The starting design is a 66-residue minibinder that lays two helices against a largely helical face of an MH1 domain-containing protein from Spirurina.

Target: MSVHAVDSLVKKLKKKKVGQGTIEDLEFALANPGSHSKCVTIPRSLDGRLQVSHRKGLPHVIYCRVWRWPDLQSHHELKPLPDCLYPYDSKNQLICINPYHYQRIEPQVSNINCLQ

Starting design: QRRRSREIKRLAREYERLVSLRQEIRREARAKGYSKSNRRYRRLDRIVSEAIPRVIIRLLRALAND

Modelled complex:
């Protein structure tokens, strides 16, 4: 599963002619989580989803799950960082899949004061 | 190459094992009522959580060299 997602991404990054971010830029981001890193983009599909093997999902969720949070459930747990130029929620033809351009937000219990 | 394919498969299995182990550690801590400050839980979770990104980066590198 994760191997297929990584292999698919490597192939897309090697073939792409538009956008920004190389495999080396992705490696830098993964190795240096506290440092500023470049957007790593892929083209957005018509429905905004990416198929990997027999699964479909939002690209940024798939790769945030692969690299950072294997237990990530949905895009509602993610918020793009302000410096990301191609966040998933833009209308751009490109979408950033650099997992360090997204922040995981906990779906906190809405009544935190009630839990005390 | 055949050697790279075996390495990719080994790395993928190691990644899956580490994720499963971390889930097991976290499940056991909840079942036994360990707090996040519990020393044994914290050490085990840290070891596994630090290993996962190292395996992932090696997997990326192995696939990129094809």
């Amino acid at each position: 599963m994760s191997v297929h997602a990584v292999d698919s991404l490597v192939k897309k990054l090697k073939k792409k002619k538009v956008g920004q971010g190389t495999i080396e830029d992705l490696e830098f981001a993964l190795a240096n989580p506290g440092s500023h890193s470049k957007c790593v983009t892929i083209p957005r599909s018509l429905d905004g989803r990416l198929q990997v093997s027999h699964r479909k999902g939002l690209p940024h969720v798939i790769y945030c799950r692969v690299w950072r949070w294997p237990d990530l459930q949905s895009h509602h747990e993610l918020k793009p960082l302000p410096d990301c130029l191609y966040p998933y929620d833009s209308k751009n033809q490109l979408i950033c899949i650099n997992p360090y351009h997204y922040q995981r937000i906990e779906p906190q219990v809405s009544n935190i004061n009630c839990l005390q | 190459q055949r050697r790279r394919s075996r390495e990719i498969k080994r790395l993928a299995r190691e990644y899956e094992r580490l994720v499963s182990l971390r889930q097991e550690i976290r499940r056991e801590a909840r079942a036994k009522g360990y707090s996040k400050s519990n020393r044994r839980y914290r050490r085990l979770d840290r070891i596994v959580s630090e290993a996962i990104p190292r395996v992932i980066i090696r997997l990326l590198r192995a696939l990129a060299n094809d």

On the binder's first helix, A12, Y15 and V19 meet target V3, S2 and P70, respectively, and Y15 hydrogen-bonds to the backbone of target V66. On the second, I56, I57 and L60 cover a mostly hydrophobic patch formed by target L26, E27, L30, A31 and W67. Further along, binder R61 touches target E27, L63 rests on target V6 and D7, and A64 sits by target I23 with its backbone bonded to target K14.

All structures and binding outcomes here come from computation, not measurement. Each round alters the working design, meaning the best so far, and is compared with it.

## Round 1: I56L

Is I56L an upgrade or a downgrade for binding?

Prediction: An upgrade. Both side chains lie against target W67, so the contacts alone do not explain the gain. Leucine branches further from the backbone and generally suits a helix better, which may help. L56 joins the working design.

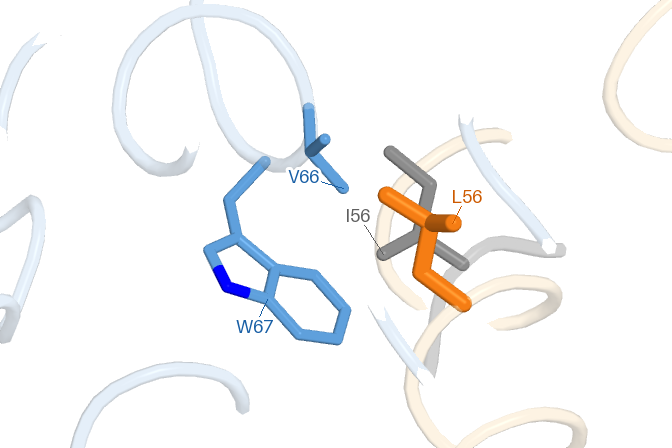
I56L beside target V66 and W67, with the old side chain gray, the new one orange and target residues blue. Only one of the repeated predictions is pictured each time, with dashes for its possible hydrogen bonds; some don't hold up in repeat predictions, and the text doesn't count them.

## Round 2: V19T

Does V19T favour or disfavour binding?

Prediction: It does neither. Valine on the first helix touches target P70, while the more polar threonine finds no lasting partner. Binder L63 picks up target V10, perhaps offsetting the loss. V19 stays.

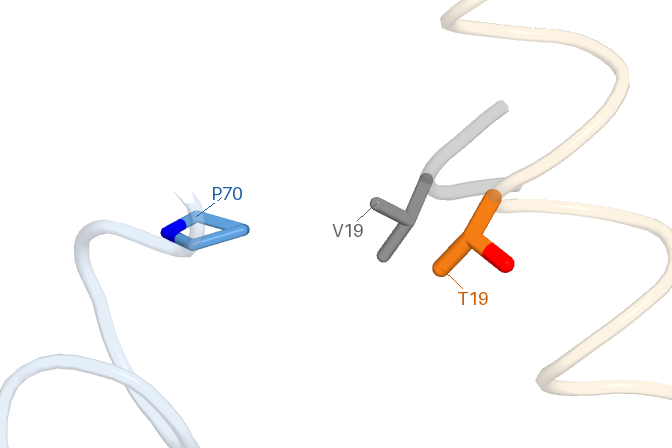
V19T with target P70.

## Round 3: Y15R+L63N

Would Y15R+L63N bind more weakly or more strongly than the working design?

Prediction: Far more weakly, most likely. The binder no longer settles into a reliable position. The pair removes the tyrosine that meets target S2 and V66 and the leucine covering target V6 and D7. Either loss could be responsible, and neither change is kept.

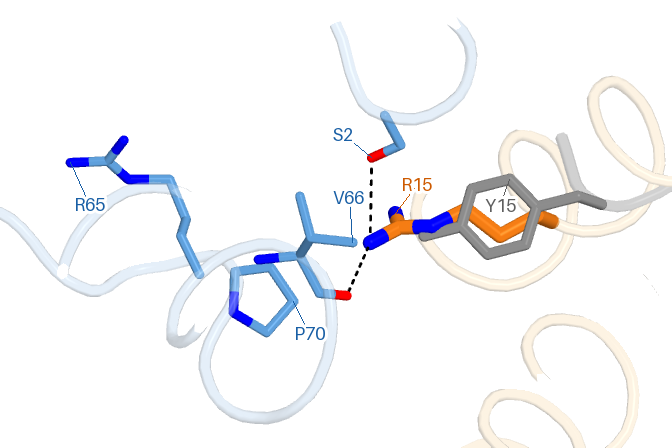
Y15R with target S2, R65, V66 and P70.

## Round 4: A12V

What is the expected effect of A12V on binding?

Prediction: Essentially none. Valine touches target V3 just as alanine does. Binder L63 gains contacts with target V10 and K14, while binder I57 loses target A31. The extra bulk seems merely tolerated, and A12 stays.

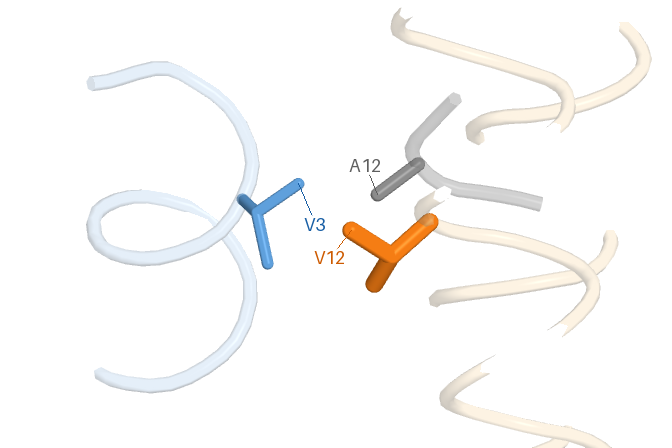
A12V with target V3.

## Round 5: L63H

Would L63H count as an affinity-maturing change?

Prediction: No, it erodes affinity. Near the end of the second helix, histidine keeps target D7 but trades target V6 for V10. A polar ring is probably a poorer cover for these valines than leucine, which remains.

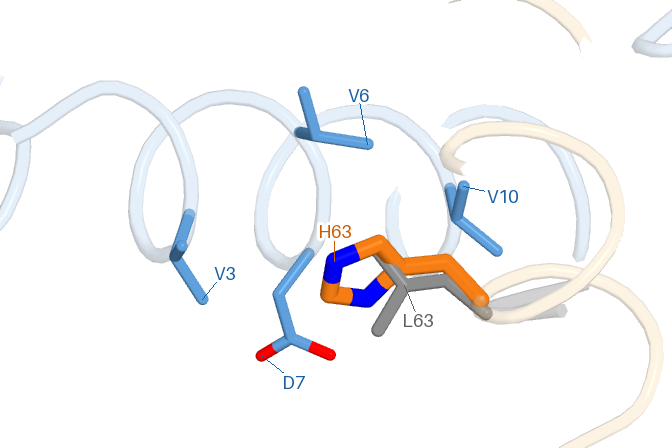
L63H with target V3, V6, D7 and V10.

## Round 6: I57T+L60R

Is I57T+L60R likely to hurt the interaction?

Prediction: Yes, it likely does. Binder I57 covers target L30 and A31, and L60 reaches target I23, L26, E27 and W67. Neither replacement holds a contact, and the binder sits differently. Polar and charged groups seem ill suited to this patch, though their separate effects are unknown. Both are dropped.

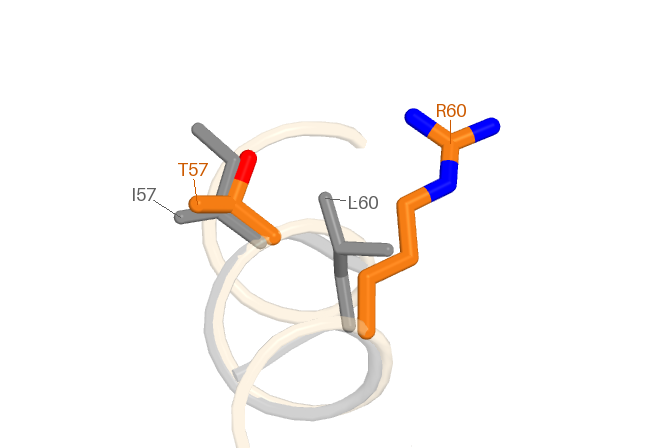
L60R and I57T, with the old binder laid onto the new pose and no target residue close enough to draw.

## Round 7: I8M+A64T

Is I8M+A64T a step up or down for binding?

Prediction: A step down. Binder I8 only grazes target V3, and methionine makes no lasting contact. T64 keeps alanine's contacts with target K14 and I23. These small differences do not explain the decline, and the pair is set aside.

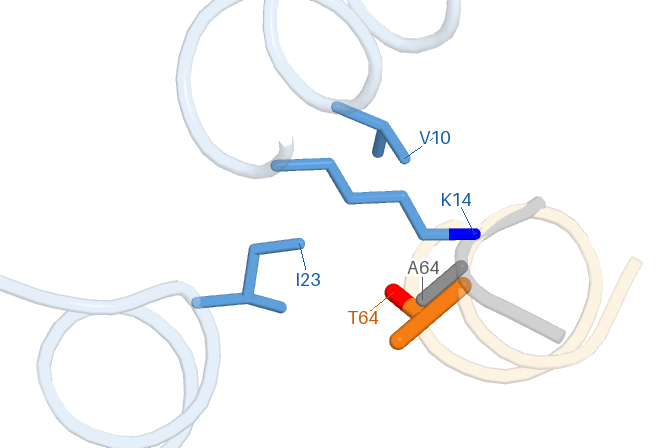
A64T with target V10, K14 and I23.

## Round 8: L56F

Does L56F work for or against binding?

Prediction: Strongly against. Leucine rests on target W67, but with phenylalanine no dependable binding arrangement emerges. The rigid ring may be too bulky for this spot. L56 stays.

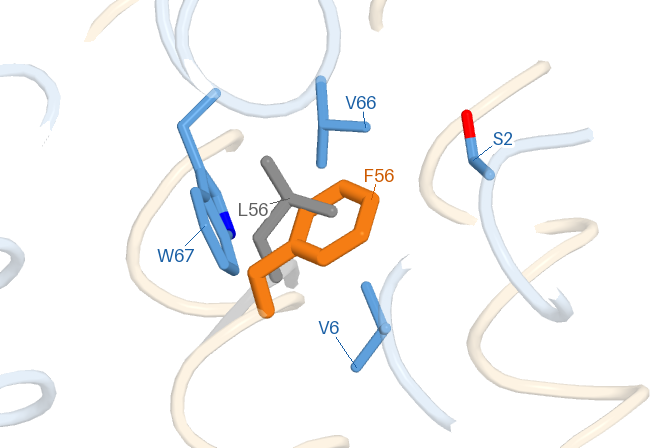
L56F with target S2, V6, V66 and W67.

## Round 9: L56Y

Would L56Y make binding weaker or stronger?

Prediction: Much weaker, most likely. Tyrosine still touches target W67 and adds a hydrogen bond to the backbone of target V66, but binder L60 loses W67. An aromatic ring here may disturb the neighbouring packing by more than a hydrogen bond can repay. Leucine is retained.

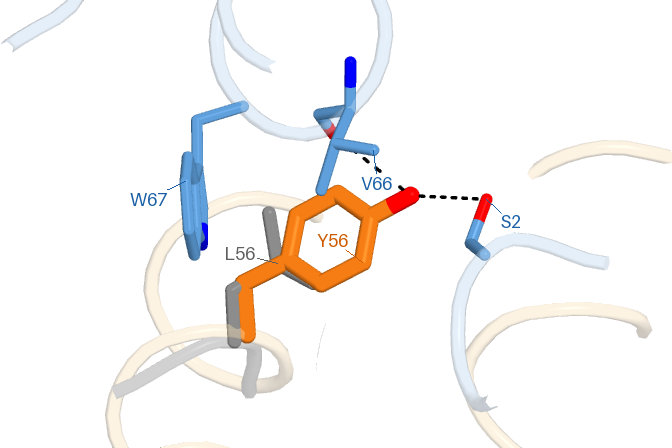
L56Y with target S2, V66 and W67.

## Round 10: I57F

What should I57F do to binding?

Prediction: Little or nothing. Phenylalanine keeps target L30 and exchanges A31 for E27. Binder Y15, L56 and L59 gain target V3, S2 and V6, respectively, while L56 loses target W67 and L60 loses target I23. This position apparently has room for a ring without profiting from it, so I57 stays.

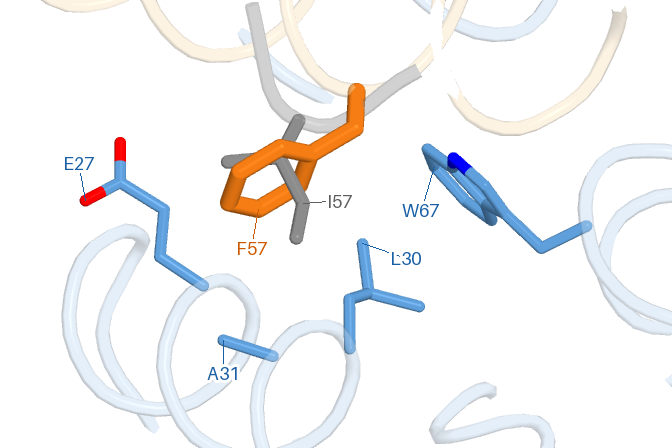
I57F with target E27, L30, A31 and W67.

## Round 11: S20A

Does S20A mature affinity?

Prediction: No, affinity stays flat. Neither serine nor alanine at this first-helix position engages the target, which fits the lack of effect. S20 remains.

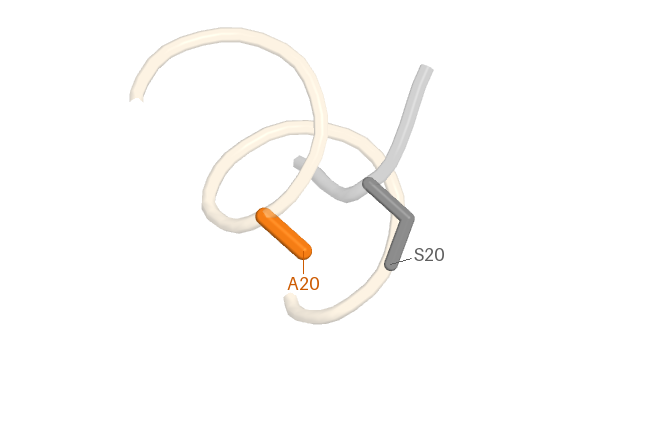
S20A, with no target residue close enough to draw.

## Round 12: P53N

Is P53N likely to harm binding?

Prediction: No, it should help. Proline only brushes target L30. Asparagine packs against it and hydrogen-bonds to both its backbone and target Y100. Removing a proline may also steady the second helix. Binder L59 gains target V6, while A12 loses target V3 and L60 loses target I23 and E27. N53 is carried forward.

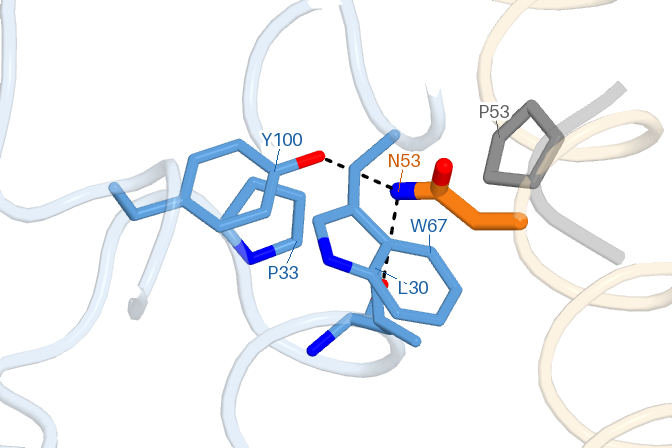
P53N with target L30, P33, W67 and Y100.

## Round 13: A64V

For binding, is A64V an upgrade or a downgrade?

Prediction: A downgrade. Valine keeps the backbone bond to target K14 and adds packing on target V10 and I23. However, binder L59 and L60 lose target V6, and L60 shifts from target W67 toward I23 and E27. A branched side chain may nudge the helix out of place, which would also fit round 7. A64 stays.

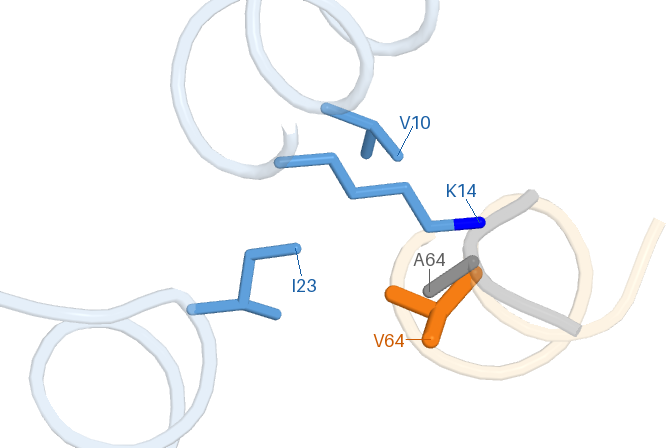
A64V with target V10, K14 and I23.

## Round 14: L56M+I57R

Does L56M+I57R favour or disfavour binding?

Prediction: It disfavours binding. Methionine keeps target W67, and arginine keeps target L30 and A31 but loses E27. Binder R61 also loses target E27 and L59 loses target V6, although L60 gains target I23 and E27. A charge over the hydrophobic patch is a plausible cost, but the two changes cannot be separated. The pair is dropped.

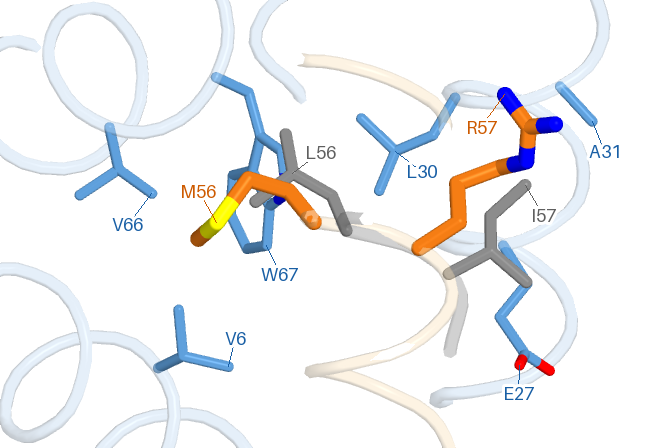
I57R and L56M with target V6, E27, L30, A31, V66 and W67.

## Round 15: L56F

With N53 now present, would L56F weaken or strengthen binding?

Prediction: Most likely weaken it greatly. This time phenylalanine does settle on target W67 in leucine's place, and binder L63 gains target V10. As with tyrosine, though, binder L60 loses W67, again suggesting that a ring crowds this site. L56 stays.

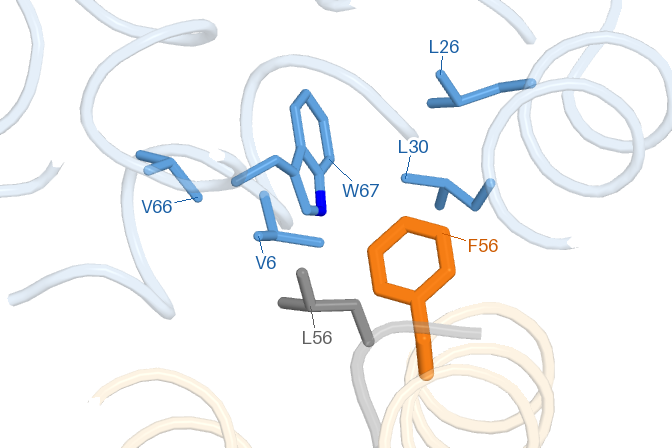
L56F with target V6, L26, L30, V66 and W67.

## Round 16: S49Q

What effect is S49Q expected to have?

Prediction: It should enhance binding. Serine on the second helix has no steady partner, whereas the longer glutamine hydrogen-bonds to the backbone of target W67. Binder R26 gains a salt bridge with target D71, and L63 reaches target V10. Binder L60 loses W67 here too, so that loss alone need not be damaging. Q49 joins the working design.

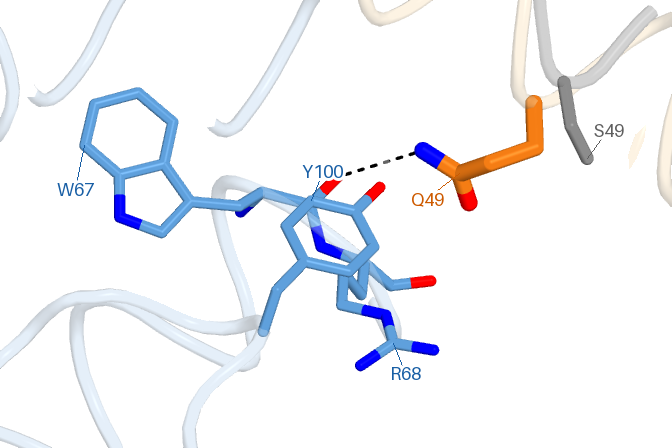
S49Q with target W67, R68 and Y100.

## Round 17: R22Y+L56M

Would R22Y+L56M be considered affinity-maturing?

Prediction: Yes, it matures affinity. On the first helix, R22 bonds to the backbone of target R68. Tyrosine instead lies against target P70 and D71 and hydrogen-bonds to D71 and R104, offering both a flat surface and a polar tip. M56 keeps leucine's contact with target W67. Binder R26 adds packing on target D71 and A64 on target I23, while L63 loses target V10. Neither change is tested alone, so the credit belongs to the pair, and both are kept.

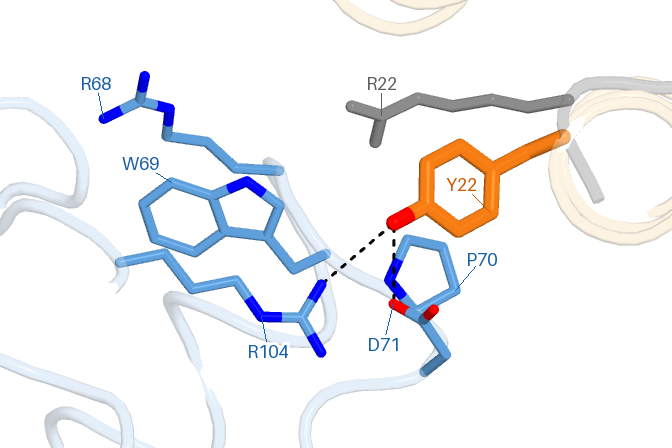
R22Y with target R68, W69, P70, D71 and R104.

## Round 18: N53A+L60I

Is N53A+L60I likely to hurt the interaction?

Prediction: Yes, probably. Alanine gives up asparagine's hydrogen bonds to target L30 and Y100. I60 holds target L26, E27 and W67 but misses V6. Binder Q49 moves its backbone partner from target W67 to R68, and A64 loses target I23. Either change could contribute, and neither is adopted.

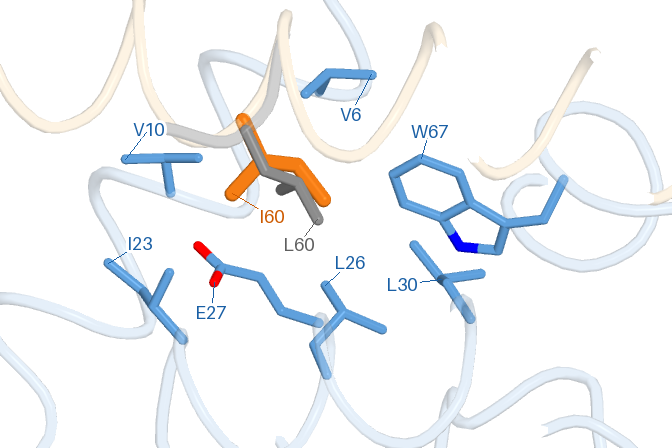
L60I with target V6, V10, I23, L26, E27, L30 and W67.

## Round 19: R61A+L63M

Is R61A+L63M an upgrade or a downgrade?

Prediction: A downgrade. Alanine forfeits the salt bridge with target E27, while methionine keeps target V6 and D7 and adds V3. Despite some new contacts elsewhere, binder Y15, Y22 and R26 lose their polar links to target V66, R104 and E106, respectively. The missing E27 bridge may matter, but it is not tested alone. Both changes are dropped.

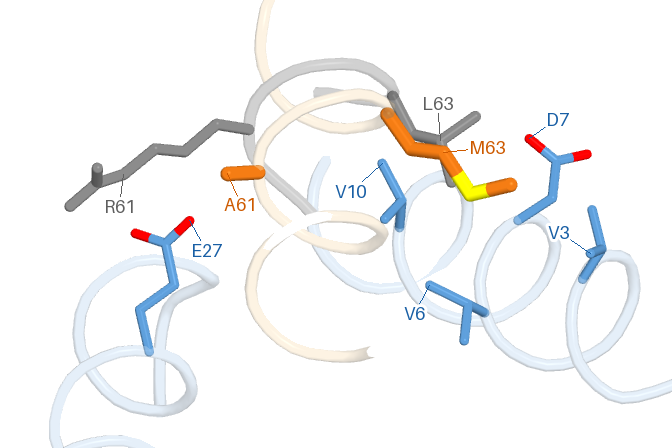
L63M and R61A with target V3, V6, D7, V10 and E27.

## The resulting design

The best design comes from round 17 and differs from the start by R22Y+S49Q+P53N+I56M. It is predicted to bind far better than the starting design, with a confidently modelled interface.

Final design: QRRRSREIKRLAREYERLVSLYQEIRREARAKGYSKSNRRYRRLDRIVQEAINRVMIRLLRALAND

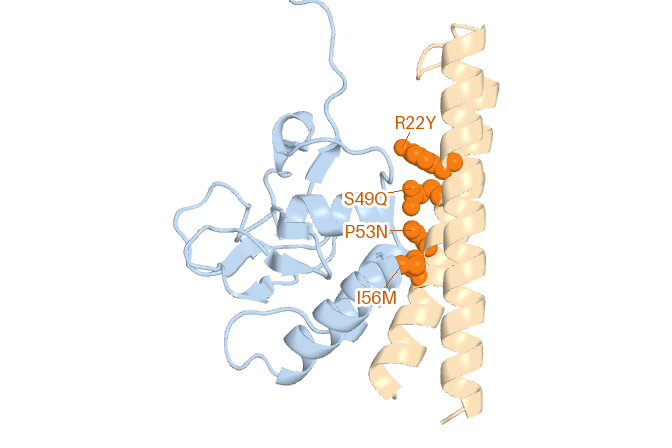
The whole final complex, with the target pale blue, the binder pale orange and side chains that differ from the start as orange spheres.

## What this target wants

The predictions favour a hydrophobic core on the binder's second helix. Position 56 suits leucine against target W67, or methionine alongside Y22. Position 57 accepts isoleucine or phenylalanine over target L30. L60 and L63 cover the surface around target L26 and V6, and a small alanine fits best at 64.

Around that core, they favour side chains that reach polar partners: Q49 to the backbone of target W67, and N53 to target L30 and Y100. The best design also links binder Y15 to target V66 and Y22 to target D71 and R104. Its salt bridges join binder R26 to target D71 and E106, K36 to E106, and R61 to E27, though their individual worth is untested. The changes tried at binder positions 12, 19 and 20 make little predicted difference.

Above all, the predictions argue against aromatic rings at binder position 56. They also disfavour histidine at 63, valine at 64 and, on the evidence of paired changes, polar or charged residues at 57 and 60. A new contact appears to pay only when the surrounding interface can accommodate it.